The target is GJ21863 from Tepidicaulis: MKKKQTAAPAATLLLTLMLAFMVPPASAQNIAKLRCADVDEEKIVPLAIWLDGYRAAHMKSTEADESWMTHVRDKLLMECEETPHALILPVIDEMIRRY

The starting antibody Fv, numbered sequentially along each chain, is: VH: QVQLQQSDAELVKPGASVKISCKASGYKTSLRSMHWVKQKPEQGLEWIGYIYIYSGNTKYNEKFKGKATLTADKSSSTAYMQLNSLTSEDSAVYFCKMRPPNYWGQGTTLTVSS VL: DIVMTQSQKFMSTSLGNRVSVTCKASQNVLGLVAWFQQKPGQSPKTLIYSTTNRFSGVPDRFTGSGSGTDFTLTINNVQSEDLAEYFCQQDFQAPVTFGGGTKLEIK

This is the structural model for those sequences.
Amino acid sequence: MKKKQTAAPAATLLLTLMLAFMVPPASAQNIAKLRCADVDEEKIVPLAIWLDGYRAAHMKSTEADESWMTHVRDKLLMECEETPHALILPVIDEMIRRY
Amino acid sequence: QVQLQQSDAELVKPGASVKISCKASGYKTSLRSMHWVKQKPEQGLEWIGYIYIYSGNTKYNEKFKGKATLTADKSSSTAYMQLNSLTSEDSAVYFCKMRPPNYWGQGTTLTVSS
Amino acid sequence: DIVMTQSQKFMSTSLGNRVSVTCKASQNVLGLVAWFQQKPGQSPKTLIYSTTNRFSGVPDRFTGSGSGTDFTLTINNVQSEDLAEYFCQQDFQAPVTFGGGTKLEIK
């Protein structure tokens, strides 16, 4: 015996998809201009994830490195504690060079 | 190296408020938050929230919204936690801490007794 | 909320043995796991942060390991002063959450 499947309401599905697409994009941020004082502890984990992508692209890799992500977070907290006006990207470029 | 010194133990009556302090020696940056943790005897650790001493920005565990109020004095590098409408359930040891690498404060015992 | 589970509440061992305290996160926490030691009547002390990094002054017989959701604190050559409770913590996202603790007894 085959049971008829009831489809989900199309209006409910379309509304969910339209709300997702109607979210405005975040403001663009130039990471090369980002300073320690612009980033707090709550924002530093998402930034470290993005910076792992930057590392991977620099190395022509598609593999994420979770250990490196945690080292980035820790390094930025330590460096930025001493020098809040420092640019972040030079620290990261040095870390990539030593990968 | 940041050292954390908390205020002395408190004995208070139900319904009162108390303000616990945590002084951070060696604190230099606005990037690090000061966290508060509750521990009841023979129980686990509960995170209350954090404050950035420099900016005053806070975040709370929903469980403690309305119970705890976090403030700071950046000139003295001191964080404060006020606990309102005290009951026996608020009797605990309260710690301040920063995220690693760092030490914990020594703890402040709060006893709420009729 | 991220649940940190320490499945063993109590462990018993003898001096000189190796013990492993385990902690499981309910999701990937990018290795932002710390381990604390707490002796009765004292504040917690940091042993390990970021999964593997030993905090200053911690003996090298304490080691951390793990990835993804599974984390381990290993105590080699257990000493009498290691009688304590051990907690894991994630600080990947708020609310910060702790494991329920593992009490180590030495016989």

All structures and binding effects described here, however believable, are computed and have not been measured.

The first design carries heavy-chain p.Leu31Gly and scores below the starting sequence. Leu31, in CDR-H1, rests against target Cys36, whereas the glycine variant cannot be placed reliably on the target. Glycine removes a hydrophobic side chain and loosens the backbone, and either change could be responsible in this setting. The starting sequence remains the parent sequence, the one on which further mutations are made.

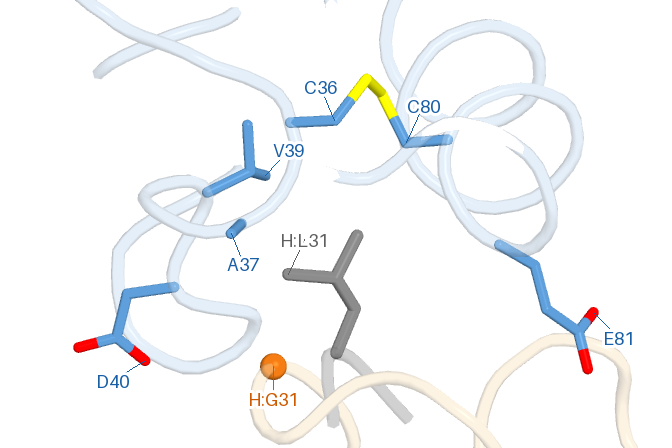
Heavy-chain p.Leu31Gly near target Cys36, Ala37 and Glu81, with the old side chain in gray, the new one in orange and target residues in blue. The close-ups each come from a single predicted structure, whose polar contacts are dashed; the text follows the consensus of the predictions, so the two can differ.

Combining heavy-chain p.Tyr50Ile and p.Tyr52Arg with light-chain p.Asp91Leu and p.Phe92Tyr is expected to hurt. In CDR-H2, Tyr50 hydrogen-bonds to target Glu42, while Tyr52 lies against target Asp40 and Glu41 and bonds to the latter's backbone. In CDR-L3, Asp91 forms a salt bridge with target Arg73, and Phe92 covers target Val45. The variant has no dependable pose and is dropped. Losing polar partners for the target's charged residues is a plausible cause, but no single mutation can be blamed.

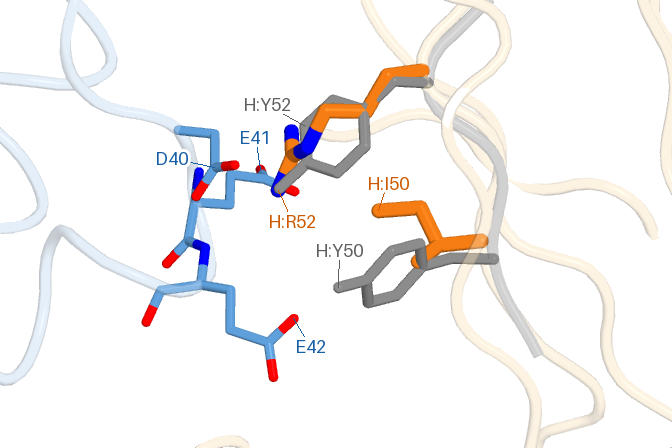
Heavy-chain p.Tyr52Arg and p.Tyr50Ile, laid onto the parent pose beside target Asp40, Glu41 and Glu42.

With heavy-chain p.Lys28Ser and p.Thr29Val, the design scores below the parent sequence, which is kept. In CDR-H1, Lys28 only grazes target Glu81 and Glu82, and Thr29 makes no lasting contact, yet the variant's placement becomes uncertain. Such sparse contacts explain little, although removing a positive charge near two glutamates may matter.

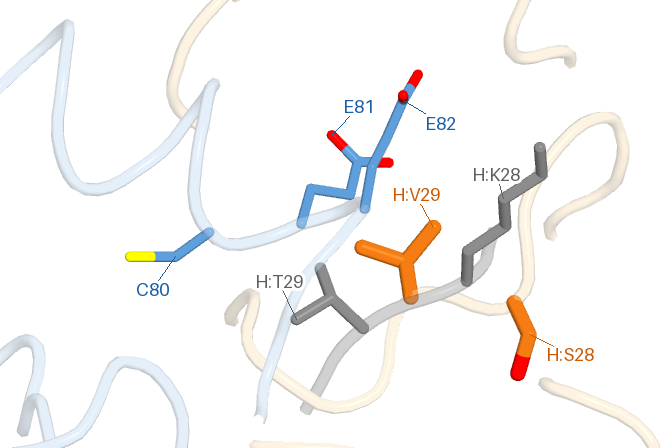
Heavy-chain p.Lys28Ser and p.Thr29Val near target Cys80, Glu81 and Glu82.

Light-chain p.Leu30Met is expected to hurt. The branched leucine in CDR-L1 nestles against target Ile49, Glu66 and Met69. Methionine is also hydrophobic, but it is longer and more flexible, and the variant finds no convincing orientation. This suggests that shape matters here as well as hydrophobicity, and leucine stays.

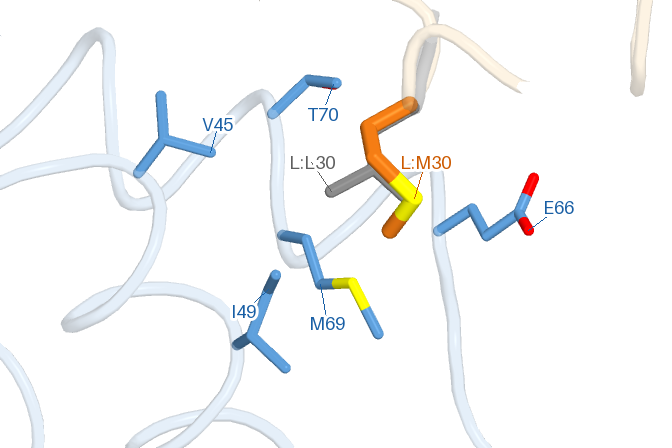
Light-chain p.Leu30Met, overlaid on the parent pose near target Ile49, Glu66 and Met69.

A design pairing heavy-chain p.Asn102Arg with light-chain p.Leu32Phe scores far above the parent sequence. In CDR-H3, Asn102 has no regular partner, whereas Arg102 forms a salt bridge with target Glu81. In CDR-L1, Phe32 keeps the leucine's contacts with target Val45, Thr70 and Arg73 and also reaches Met69. Light-chain Ser50 gains packing against target Thr70 and a hydrogen bond to Arg73. Both charge pairing and fuller coverage of the helical surface may contribute, though their shares cannot be separated. This design becomes the parent sequence.

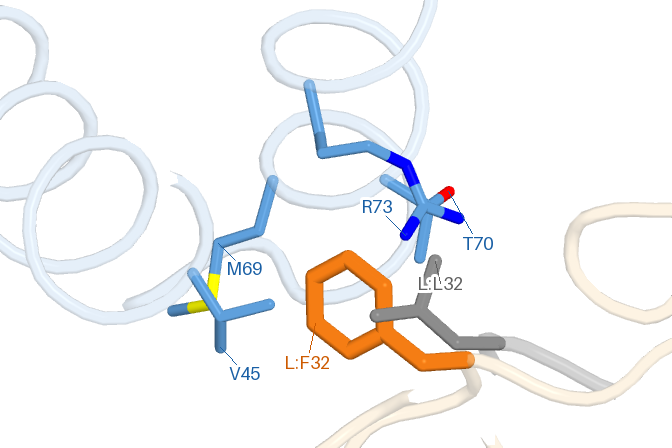
Light-chain p.Leu32Phe among target Val45, Met69, Thr70 and Arg73.

Heavy-chain p.Tyr50Asp together with light-chain p.Phe32Ile is expected to hurt greatly. In the parent sequence, heavy-chain Tyr50 now leans on target Glu41, and light-chain Phe32 spans target Val45, Met69, Thr70 and Arg73. No reliable complex emerges for the variant. Aspartate would bring negative charge to an acidic patch, and isoleucine would cover less surface than the ring, so either could be at fault. Neither is kept.

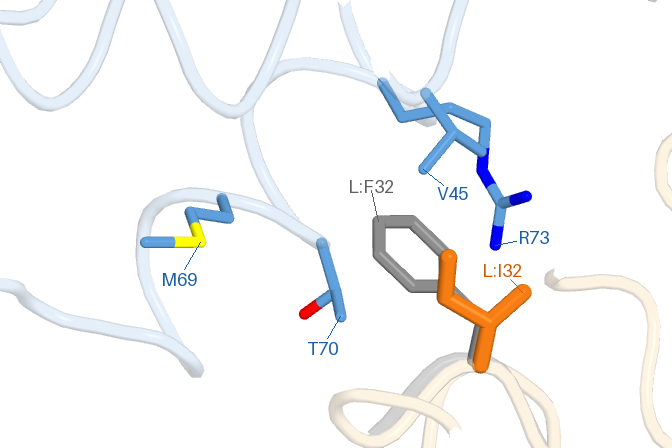
Light-chain p.Phe32Ile, placed on the parent pose with target Val45, Met69, Thr70 and Arg73.

The design with heavy-chain p.His35Phe and p.Pro100Arg scores far below the parent sequence and is discarded. His35 in CDR-H1 hydrogen-bonds to target Glu41, and Pro100 in CDR-H3 sits against target Leu77. Phenylalanine cannot make that hydrogen bond, and arginine puts a long, charged side chain where a compact one meets a leucine. Either might explain why the variant has no settled position.

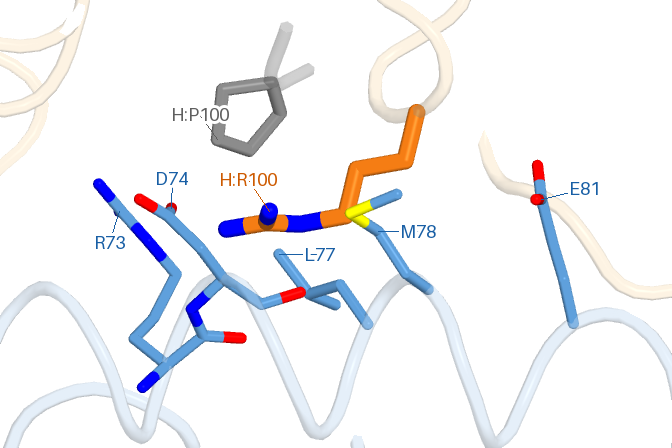
Heavy-chain p.Pro100Arg, superimposed on the parent pose near target Arg73, Leu77 and Glu81.

Introducing heavy-chain p.Arg32Tyr and p.Pro100Ala is expected to hurt severely. Arg32 in CDR-H1 lies along target Leu77 and Glu81 and pairs with the glutamate's charge, while heavy-chain Pro100 also touches Leu77. The variant cannot be positioned with confidence. Tyrosine gives up the salt bridge and alanine relaxes the loop, but this design does not distinguish their effects. The parent sequence stands.

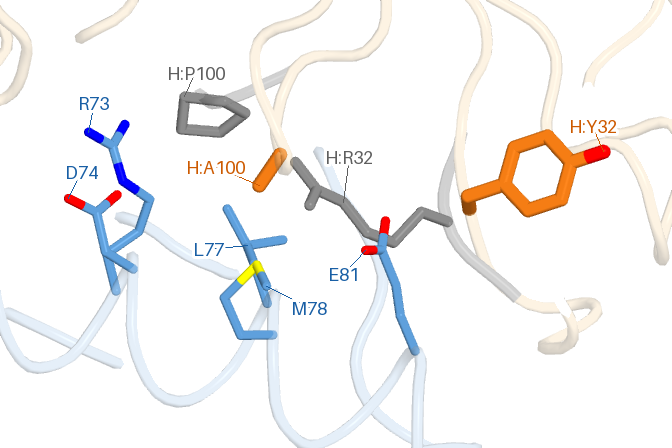
Heavy-chain p.Arg32Tyr and p.Pro100Ala beside target Leu77, Met78 and Glu81.

Light-chain p.Val96Trp is expected to help. Valine at this CDR-L3 position makes no consistent contact, whereas tryptophan reaches target Glu41 and Glu42. Its broad ring probably fills open space against the glutamates' side chains. As the only mutation, it accounts for the gain, and it joins the parent sequence.

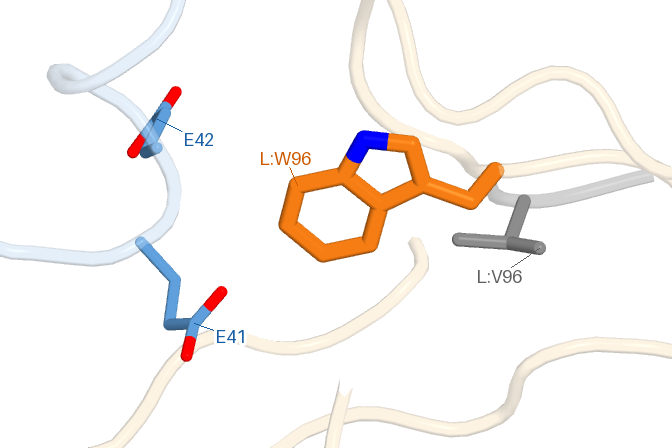
Light-chain p.Val96Trp next to target Glu41 and Glu42.

A design combining heavy-chain p.Thr29Phe and p.Ser33Glu with light-chain p.Asn28Ala and p.Phe92Tyr scores far below the parent sequence. The antibody adopts a different pose. Heavy-chain position 33 trades its hydrogen bond to target Glu41 for a salt bridge with Arg73, and light-chain position 92 leaves target Val45 to bond with Asp65 and Ser67. Heavy-chain position 29 loses target Glu81, and light-chain position 28 loses its faint touch on target Glu66. Repulsion between the new glutamate and target Glu41 could drive the shift, though that is not isolated. All four mutations are dropped.

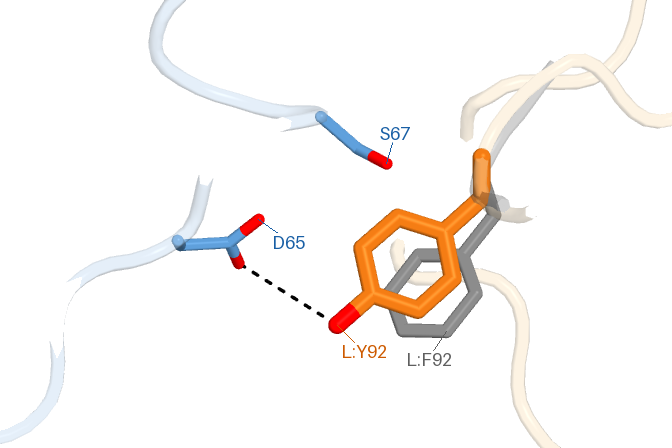
Light-chain p.Phe92Tyr near target Asp65 and Ser67, with the parent antibody laid onto the new pose.

On its own, light-chain p.Ala94Tyr scores below the parent sequence. Ala94 in CDR-L3 has no stable contact, and tyrosine only brushes target Glu41 and Glu42, while light-chain Trp96 loses its packing against both. The added ring appears to displace a useful neighbor and offer little in return, so alanine is retained.

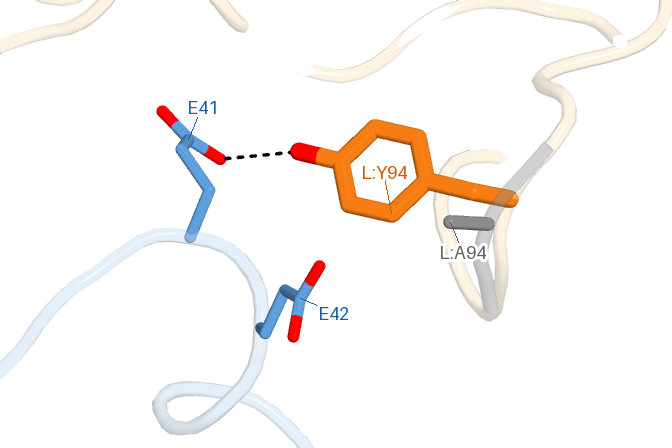
Light-chain p.Ala94Tyr beside target Glu41 and Glu42.

Light-chain p.Asn53Lys scores about level with the parent sequence. Asn53 in CDR-L2 scarcely reaches target Asp74, whereas lysine forms a salt bridge with it and a hydrogen bond to target His71. These new contacts bring no clear benefit, perhaps because ordering a flexible lysine and stripping away its water offsets them. The mutation is not carried forward.

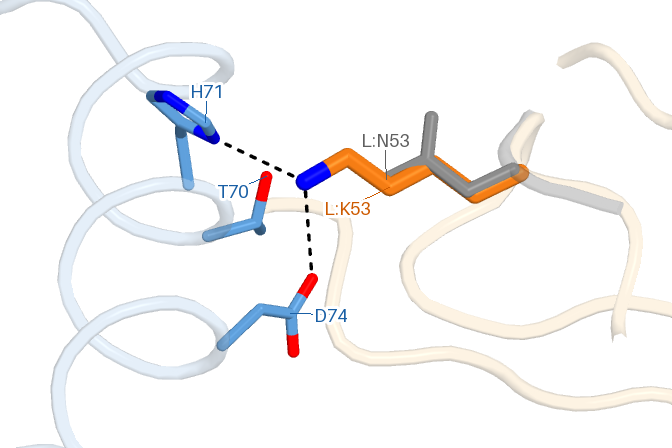
Light-chain p.Asn53Lys with target Thr70, His71 and Asp74.

Together, heavy-chain p.Pro101Arg and light-chain p.Ala94Tyr are expected to hurt greatly. Neither original residue holds a steady contact. Heavy-chain Arg101 now meets target Met78, and light-chain Tyr94 packs against and hydrogen-bonds to target Glu41, but light-chain Trp96 again loses target Glu41 and Glu42. That recurring loss points toward the tyrosine without establishing the arginine's effect. The parent sequence is unchanged.

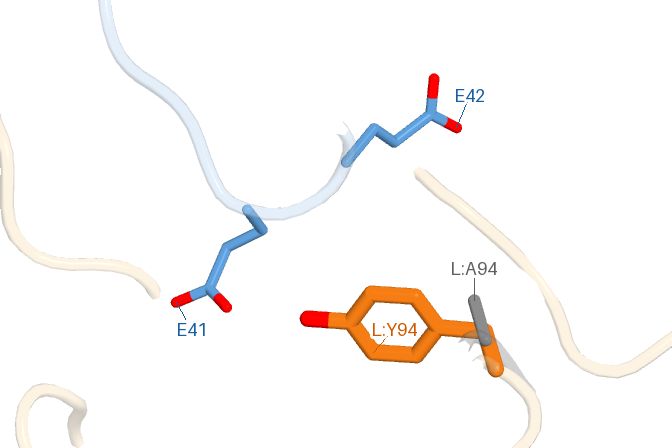
Light-chain p.Ala94Tyr in the paired design, near target Glu41 and Glu42.

The design carrying heavy-chain p.Leu31Gly, p.Pro100Ala and p.Pro101Arg with light-chain p.Asp91Glu scores above the parent sequence. In CDR-H3, Ala100 keeps the contact with target Leu77 and adds Glu81, Arg101 lies against target Met78 and Glu81 and forms salt bridges with Glu81 and Glu82, and Arg102 gains one with target Asp74. Light-chain Glu91 preserves the bridge to target Arg73. Heavy-chain Gly31 gives up the leucine's packing against target Ala37 and Pro84 and only skims Cys80, Glu81 and Pro84. Heavy-chain Arg32, Ser33 and Tyr52 also lose packing against target Glu81, Glu41 and Asp40, respectively.

Replacing both prolines may let CDR-H3 present its arginines to the acidic helix. Each of the heavy-chain mutations also appears in an earlier, lower-scoring design, so their effects may depend on context or be outweighed by their companions. All four mutations enter the parent sequence together.

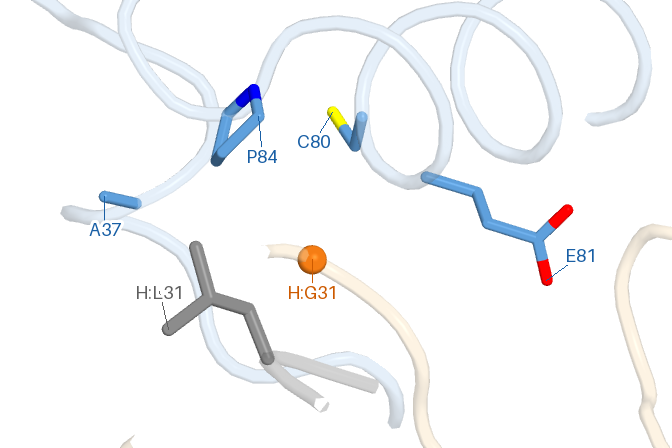
Heavy-chain p.Leu31Gly near target Ala37, Cys80, Glu81 and Pro84.

Adding light-chain p.Asn53Lys and p.Ala94Tyr gives a design that scores far below the parent sequence. Where the old residues make only glancing contacts, Lys53 bonds to target His71 and Asp74, and Tyr94 to target Glu41. Heavy-chain Arg32 and Tyr52 regain some packing, but heavy-chain Thr29 and Ala100 stop packing against target Glu81, and heavy-chain Tyr50 loses its hydrogen bond to the backbone of target Glu42. The disturbance seems to outweigh the additions, and neither mutation is kept.

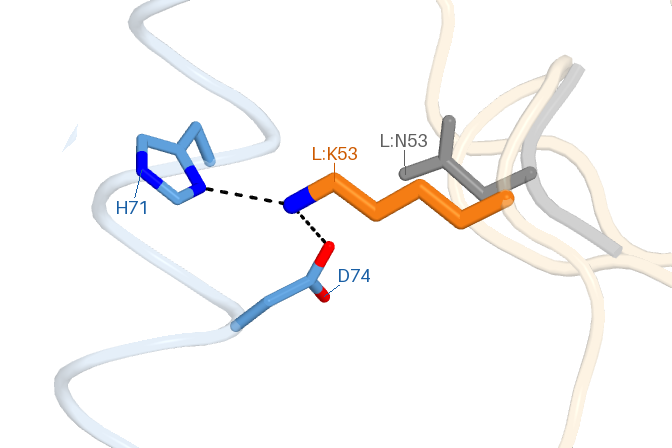
Light-chain p.Asn53Lys beside target His71 and Asp74.

Made alone in this parent sequence, light-chain p.Ala94Tyr is expected to hurt severely. Alanine just grazes target Glu42, while tyrosine contacts both Glu41 and Glu42 and hydrogen-bonds to Glu41. Heavy-chain Ser33 and Arg99 also gain contact with target Glu41. However, target Glu42 loses its backbone bond to heavy-chain Tyr50 and its packing with light-chain Trp96. Every design containing Tyr94 disrupts at least one of these two binder residues, which suggests crowding. Alanine stays.

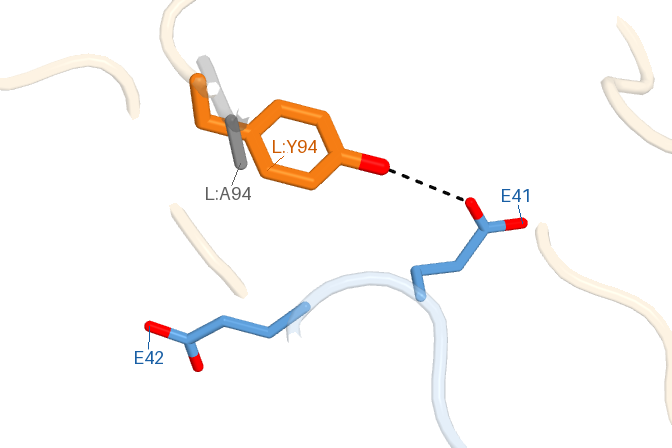
Light-chain p.Ala94Tyr as a single mutation, with target Glu41 and Glu42.

Heavy-chain p.Arg32Val combined with light-chain p.Leu30Ile, p.Ser50Asp and p.Phe92Arg scores far below the parent sequence. Heavy-chain Arg32 by now has only marginal contact with target Glu81. On the light chain, Leu30 meets target Ile49 and Glu66, Phe92 covers target Val45, and Ser50 touches target Thr70 while hydrogen-bonding to Arg73 and Asp74. The variant yields no trustworthy pose and is set aside. An aspartate beside target Asp74 and an arginine over Val45 both look unfavorable, but neither is tested alone.

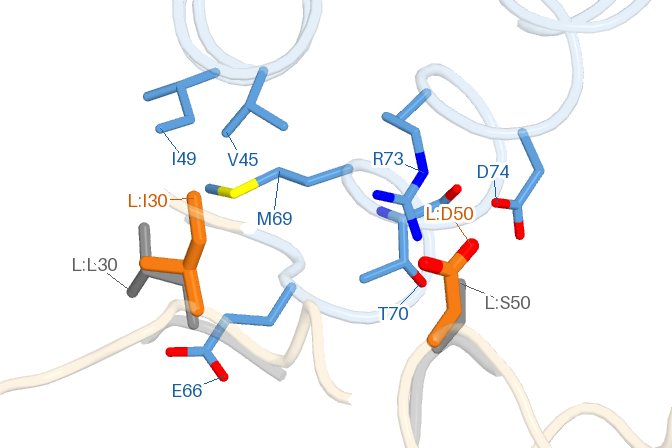
Light-chain p.Ser50Asp and p.Leu30Ile, laid onto the parent pose near target Ile49, Glu66, Arg73 and Asp74.

The best design overall carries heavy-chain p.Leu31Gly, p.Pro100Ala, p.Pro101Arg and p.Asn102Arg with light-chain p.Leu32Phe, p.Asp91Glu and p.Val96Trp. It scores far above the starting sequence, and its interface is predicted with confidence.

Its sequence is: VH: QVQLQQSDAELVKPGASVKISCKASGYKTSGRSMHWVKQKPEQGLEWIGYIYIYSGNTKYNEKFKGKATLTADKSSSTAYMQLNSLTSEDSAVYFCKMRARRYWGQGTTLTVSS VL: DIVMTQSQKFMSTSLGNRVSVTCKASQNVLGFVAWFQQKPGQSPKTLIYSTTNRFSGVPDRFTGSGSGTDFTLTINNVQSEDLAEYFCQQEFQAPWTFGGGTKLEIK

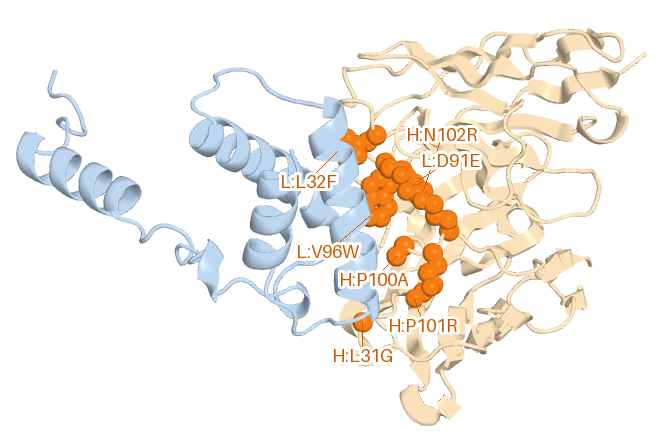
The whole final complex, with the target in pale blue, the antibody in pale orange and side chains that differ from the start as orange spheres.

For this target, the predictions favor positive charge facing the acidic helix, with heavy-chain Arg101 at target Glu81 and Glu82, heavy-chain Arg102 at target Asp74, and a compact heavy-chain residue 100 against target Leu77. Target Arg73, which lies close to the like charges of heavy-chain Arg99 and Arg102, is met by an acidic light-chain residue 91 and by the small, polar light-chain Ser50. Around target Glu41 and Glu42, the favored arrangement combines hydrogen bonds from heavy-chain Ser33, His35, Tyr50 and Tyr52, salt bridges from heavy-chain Lys59 and Arg99, and the large ring of light-chain Trp96, the only gain traced to a single mutation. The more hydrophobic patch around target Val45, Ile49 and Met69 suits light-chain Leu30, Phe32 and Phe92.

The predictions disfavor tyrosine at light-chain position 94 and methionine at light-chain position 30. On the weaker evidence of combined mutations, they also disfavor acidic residues facing target Glu41 or Asp74 and arginine in place of the nonpolar residues over target Val45 or Leu77. An added hydrogen bond or salt bridge is not in itself expected to improve binding, particularly when it unsettles contacts already in place.